The target was a PadR family transcriptional regulator from Cytophagia.

Target sequence: MNSKLGEFEEIVLMLVAAQHEEAYGLSVTKAIEKELERSVTMSSVHTALYRLEEKGFVSSKIGDAEGNRRGRRKRVFIITAQGKSALKETREARNHIWNMIPKFVLDIG

Starting minibinder sequence: SVDELLRAAAQYGDGGEVGDATRDFLSARRELQARGPSADLEELHDLLTDYFDARQALSRAIRRAAQ

This is the structural model for those sequences.
Amino acid sequence: MNSKLGEFEEIVLMLVAAQHEEAYGLSVTKAIEKELERSVTMSSVHTALYRLEEKGFVSSKIGDAEGNRRGRRKRVFIITAQGKSALKETREARNHIWNMIPKFVLDIG
Amino acid sequence: SVDELLRAAAQYGDGGEVGDATRDFLSARRELQARGPSADLEELHDLLTDYFDARQALSRAIRRAAQ
């Protein structure tokens, strides 16, 4: 179950969902650096997006950009129903294990 | 891996869909290698998009040829 998504793939998939029909390689890269304060390469983000599409967790299309006479169109990624299910399963599994932690353990730290 | 992809492509020769996709992939890879280190973020995004689109197209062409 959790073997379907590596840790980085899960982050990328969540950001594709969060960027609702507007996600592309650069926008996800910027979001990881800004929201998670985590240095990543754009190449690693593209690798993850490609793998997610191969697994059926996202689909992609060349987006229609407003005022695109001077800009290049972007390949936009969209989360699929299968991708939503994978995220939900992973979150539920983590929450289950998290809830097994005795409260005093977390209060010490 | 890229090496495995190119080895699989070699089984189908220089012609046809696999041959065309191989040339497109190698061209995109060459452009990324040459221009990537000095590219700004928008150009790097375009180079990476071209690279991964061509890589995916080659993978799909190989799968179709294997059917």

All structures and outcomes described here were computed predictions, not measurements from an assay.

The first variant carried L41D, in the binder's third helix, and on this prediction the swap would make binding much stronger than in the starting design. Leu41 had only grazed the target's Leu26 and Met42. Asp41 rested against both and formed a salt bridge with the target's Lys30. Placing a carboxylate within reach of this helical lysine probably explained the gain, since it added a charge pair without giving up the nonpolar contacts. The variant became the reference, the best design so far and the base for further swaps.

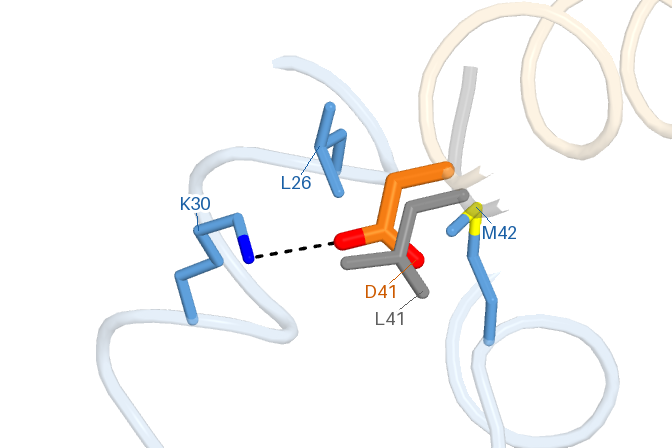
The L41D swap beside target residues Leu26, Lys30 and Met42, with the old side chain in gray, the new one in orange and the target's residues in blue. Each close-up shows one of several predicted models, with close polar atoms joined by dashes; the description keeps to bonds found in a majority of the models.

For D53S, further along the same helix, the computed result was weaker binding to the target. In the reference, Asp53 formed a salt bridge with Arg75, on a target strand, and a hydrogen bond with the target's Tyr50. Ser53 made only a hydrogen bond to Arg75. A short, neutral hydroxyl seemed a poorer partner for the arginine than a carboxylate, and Asp53 was kept.

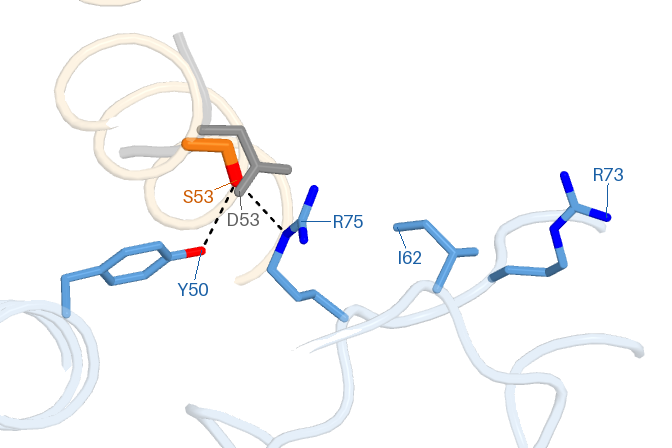
The D53S swap with target residues Tyr50, Ile62, Arg73 and Arg75.

Following H45F, one turn from the binder's Asp41, the modelled complex showed severely impaired binding. His45 lay against the target's Tyr24, Gly25, Leu26 and Lys74. Phe45 kept these neighbours and added His46 and Arg69, while the binder's Glu42 and Asp46 gained salt bridges to that arginine. The added contacts did not explain the loss, although a larger ring unable to form ordinary hydrogen bonds may have suited this partly polar site badly. The swap was dropped.

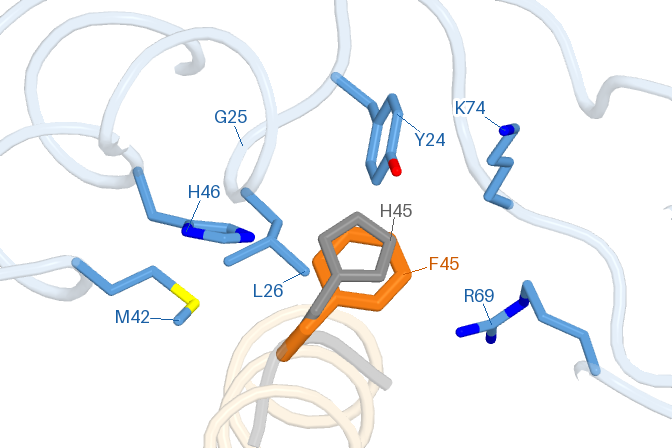
The H45F swap among target residues Tyr24, Gly25, Leu26, His46, Arg69 and Lys74.

At the adjacent binder position, D46T sharply lowered predicted binding. Asp46 had made only glancing contact with the target's Arg70, Arg72 and Arg73, yet with Thr46 the binder could not be placed on the target with confidence. The acid may have supplied a general attraction to this basic stretch, and the branched side chain of threonine is also an awkward fit for helices. Without a reliable structure both explanations remained tentative, and the reference stood.

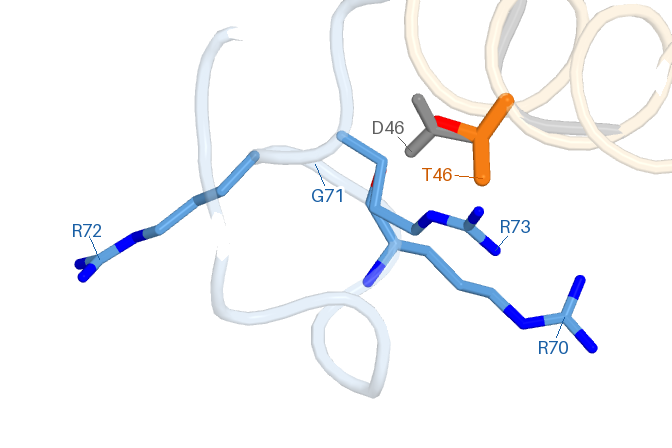
The D46T variant laid onto the reference's pose, near target residues Arg70, Gly71, Arg72 and Arg73.

The swap F52R would, by prediction, make binding much weaker. Phe52 reached from the binder's third helix to His46, Thr47 and Tyr50 on a target helix. The Arg52 variant yielded no dependable arrangement of the two proteins, so its contacts could not be read. A flexible, charged chain was presumably a poor substitute for a flat nonpolar ring on this surface. Phe52 stayed.

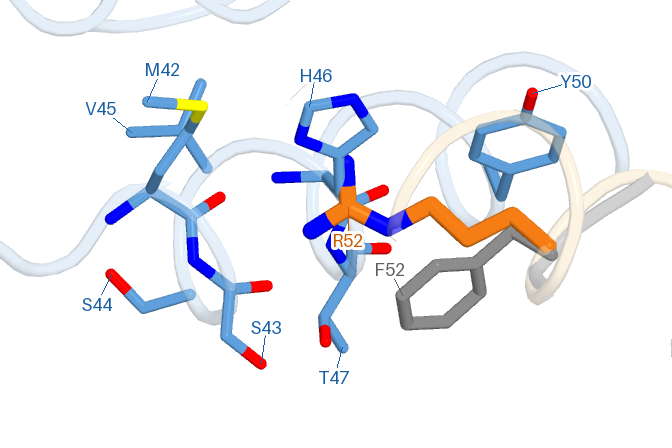
The F52R variant superimposed on the reference's pose, with target residues including His46, Thr47 and Tyr50.

The computation for D46S gave far weaker binding to the target. As with threonine, the binder's placement became uncertain, leaving nothing to compare with the light contacts between Asp46 and the target's arginines. Serine is unbranched, so branching alone could not account for both results. The two hydroxyl residues shared a lack of aspartate's charge and of its planar end group, and either might have mattered. Asp46 was retained.

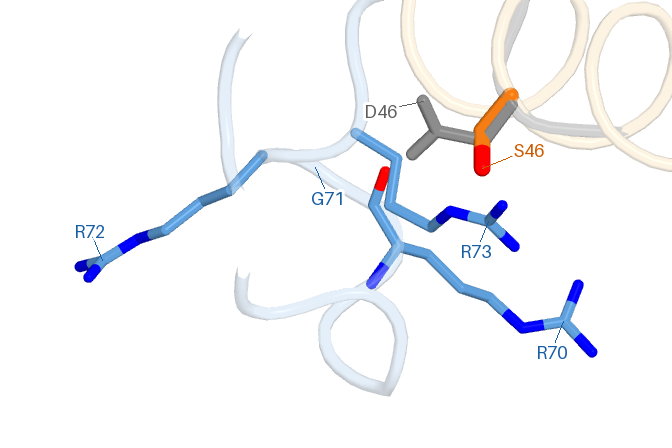
The D46S variant overlaid on the reference's pose, beside target residues Arg70 through Arg73.

Following Q56R, a turn beyond the binder's Phe52, the complex showed improved binding in the prediction. Gln56 had leaned on the target's Tyr50 and hydrogen bonded to Glu53. Arg56 made a salt bridge with Glu53 and lay against Tyr50, Glu53 and Arg75, despite the like charge of the last. The binder's Arg55 also gained packing and a hydrogen bond with Tyr50, whereas Asp53 lost its bond to that tyrosine and Asp41 lost its packing against the target's Leu26. The new charge pair and the recruitment of Arg55 plausibly outweighed these costs. This variant, carrying L41D and Q56R, became the reference.

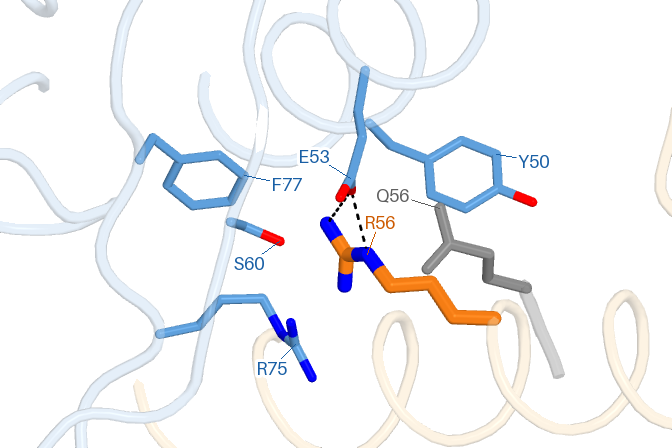
The Q56R swap with target residues Tyr50, Glu53, Arg75 and Phe77.

On this background, D46N kept predicted binding about steady. Asp46 now had a salt bridge with Arg72 in a target loop, whereas Asn46 only brushed that residue; elsewhere, the binder's Asp41 regained contact with the target's Leu26. The charge therefore appeared dispensable here. Asparagine may have preserved a useful shape that serine and threonine lacked, although those swaps had been made on an earlier reference. With no clear gain, D46N was not carried forward.

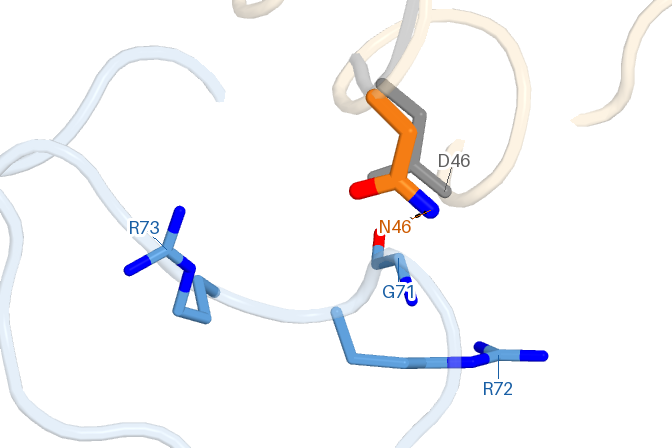
The D46N swap next to target residues Gly71, Arg72 and Arg73.

As modelled, F52H would make binding weaker. His52 still met the target's His46 and Tyr50 but lost the contact that phenylalanine had made with Thr47, and the binder's Arg55 lost its hydrogen bond to Tyr50. The binder did gain packing from Asp41 to Leu26 and a salt bridge from Asp50 to Arg72. Taken with F52R, the result suggested that this patch preferred a full-sized nonpolar ring to a polar side chain, even an aromatic one. The reference was unchanged.

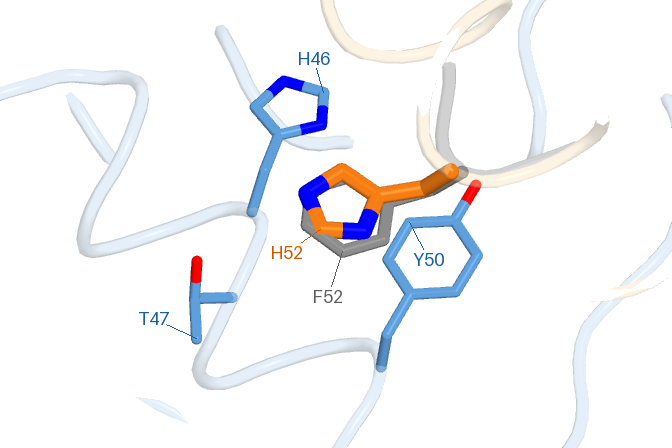
The F52H swap facing target residues His46, Thr47 and Tyr50.

For L48F, midway along the binder's contact face, the computed outcome was weaker binding. Leu48 and Phe48 both sat against the target's Met42, Ser43 and His46. Around them, Met42 lost contact with the binder's Asp41 and gained it with His45, and the binder's Asp50 paired with Arg72. These exchanges offered no clear cause, though the bulkier, stiffer ring may have disturbed the fit between the helices. Leu48 was kept.

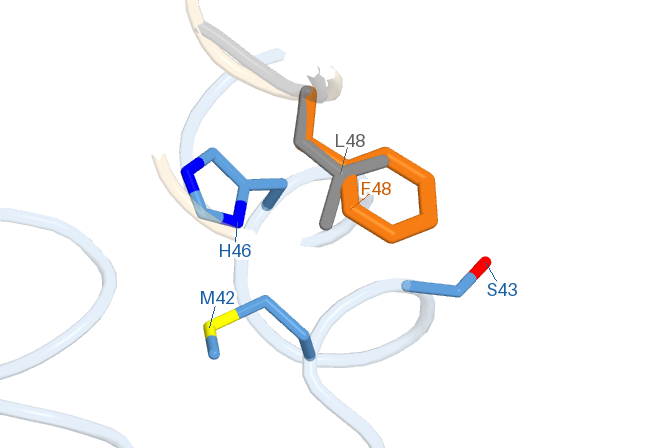
The L48F swap against target residues Met42, Ser43 and His46.

Following R55G, in the later part of the third helix, the predicted complex showed greatly impaired binding. Arg55 had both packed against the target's Tyr50 and hydrogen bonded to it. Gly55 made no lasting contact with the target, and renewed packing between the binder's Asp41 and the target's Leu26 did not compensate. Glycine removes the side chain and also tends to destabilize a helix, so either effect could have contributed. The swap was discarded.

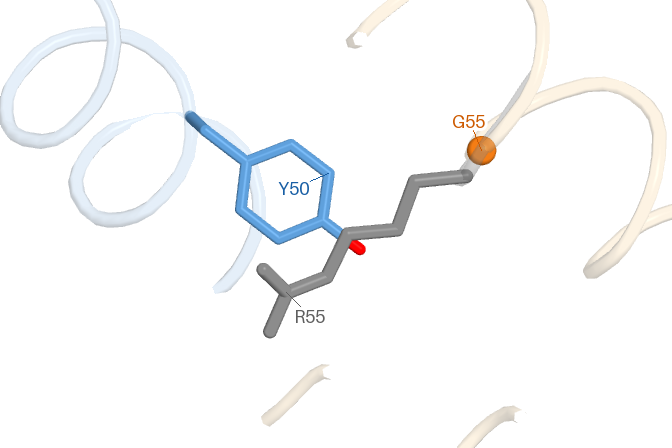
The R55G swap beside the target's Tyr50.

One residue along, R56W lowered computed binding by a wide margin. Trp56 lay across the target's Tyr50, Glu53 and Glu54, but could not reproduce arginine's salt bridge to Glu53, and the binder's Arg55 lost its hydrogen bond to Tyr50. New contacts from the binder's His45 to Gly25 and from Asp50 to Arg72 did not offset this. A large neutral ring beside two glutamates was probably a poor exchange for a positive charge, even though it removed the like-charge encounter with the target's Arg75. Arg56 remained.

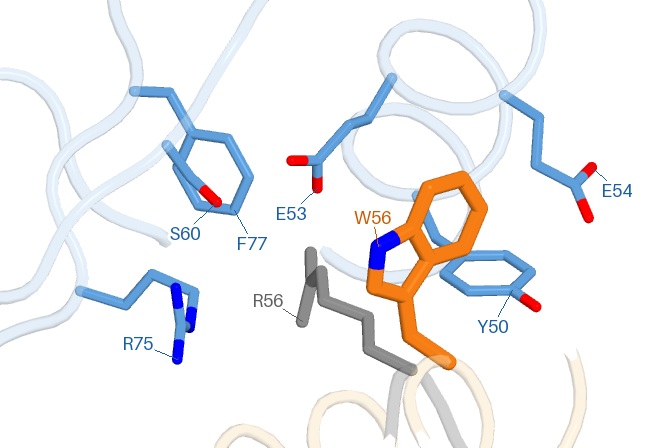
The R56W swap with target residues Tyr50, Glu53, Glu54 and Arg75.

The swap H45N would, on this prediction, make binding stronger. In the current reference, His45 touched the target's Tyr24 and Leu26, where a loop led into a helix. Asn45 kept both contacts, added Met42, and formed hydrogen bonds to the backbone of Leu26 and to the target's His46. Nearby, the binder's Glu42 and Asp46 gained salt bridges with Lys74 and Asp41 again met Leu26, while Arg56 ceased to pack against Arg75. Together with H45F, this suggested that the site rewarded a compact hydrogen-bonding group over aromatic bulk. H45N joined L41D and Q56R in the new reference.

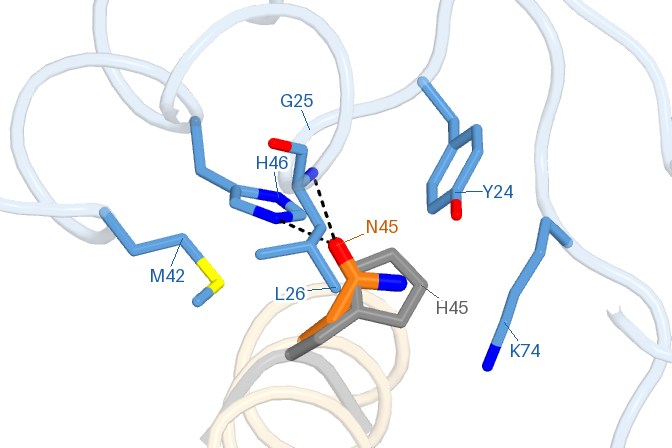
The H45N swap among target residues Tyr24, Leu26, Met42, His46 and Lys74.

The computed result for R55I was essentially unaltered binding. In this reference Arg55 rested on the target's Tyr50 without a hydrogen bond, and Ile55 did the same, while the binder's Arg56 regained contact with Arg75. Position 55 thus seemed to contribute mainly nonpolar surface, which either isoleucine or the hydrocarbon stem of arginine could provide. The reference kept Arg55.

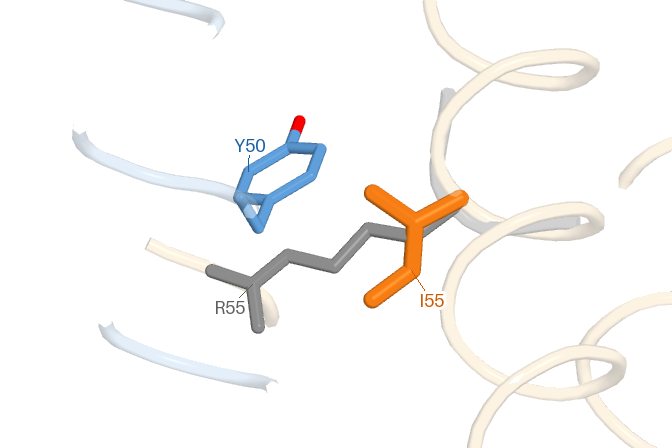
The R55I swap alongside the target's Tyr50.

Following R55G, this time in the presence of Asn45, the modelled complex showed impaired binding. Glycine again gave up the contact with the target's Tyr50 and made no stable replacement. The penalty was milder than before, perhaps because Arg55 no longer had a hydrogen bond to lose. Set beside R55I, the result pointed to a need for a side chain here, whether to cover the tyrosine or to support the helix. The swap was not adopted.

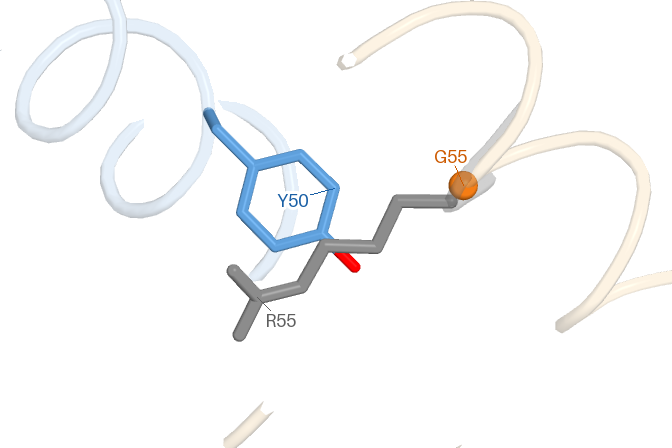
The R55G swap in the Asn45 background, with the target's Tyr50.

The conservative swap R56K lowered predicted binding. Lys56 preserved the salt bridge to the target's Glu53 and the contact with Tyr50, but no longer packed against Glu53 as arginine had. It also avoided the close approach to the target's Arg75, and the binder's Asp46 gained a salt bridge with Arg72. Positive charge alone therefore appeared insufficient, and arginine's broad, flat guanidinium group probably fitted the glutamate better. Arg56 was retained.

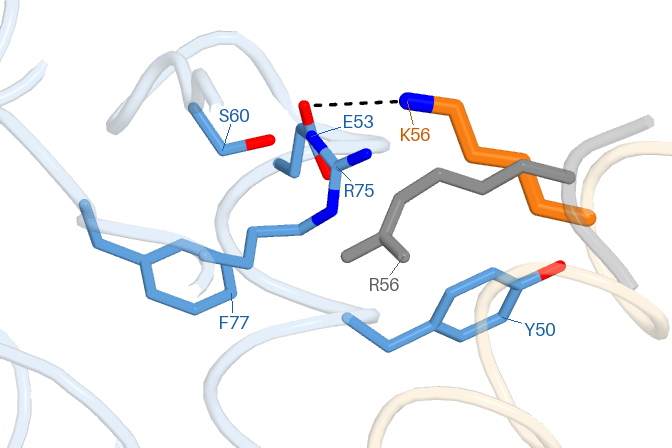
The R56K swap near target residues Tyr50, Glu53, Arg75 and Phe77.

The best design overall combined L41D, H45N and Q56R. It was predicted to bind far better than the starting design, and its interface was modelled with confidence.

Final minibinder sequence: SVDELLRAAAQYGDGGEVGDATRDFLSARRELQARGPSADDEELNDLLTDYFDARRALSRAIRRAAQ

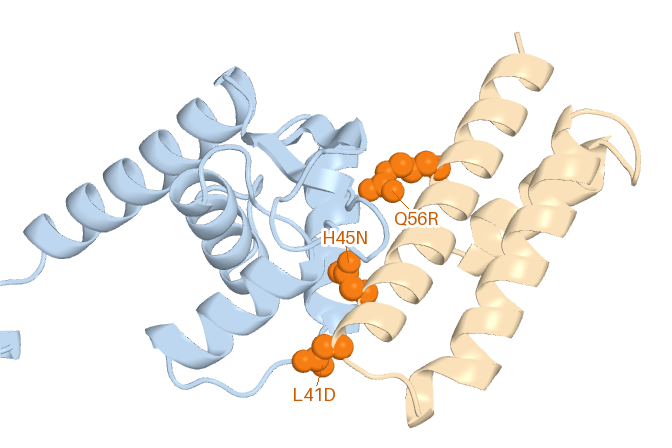
The whole final complex, with the target in pale blue, the binder in pale orange and the side chains changed by L41D, H45N and Q56R as orange spheres.

For this target, the predictions favored a single binding helix with a nonpolar centre and matched polar groups on either side. In the centre, the binder's Leu48 met the target's Met42, Ser43 and His46, and Phe52 covered His46, Thr47 and Tyr50. On one side, the preferred residues were an acid at position 41, pairing with the target's Lys30, and a small amide at 45, bonding to the Leu26 backbone and His46. On the other, they were an acid at 53 for the target's Arg75, a side chain such as arginine or isoleucine at 55 for Tyr50, and arginine at 56 for Glu53. Position 46 accepted aspartate or asparagine beside the target's basic loop. The binder's Glu42 and Asp50 also paired with that loop, and Leu44 touched the target's Met42, but these three were never varied.

The predictions disfavored phenylalanine at binder positions 45 and 48, histidine or arginine in place of Phe52, serine or threonine at 46, serine at 53, and glycine at 55. At 56, neither the bulk of tryptophan nor the charge of lysine matched the predicted binding given by arginine, which supplied packing and a salt bridge together.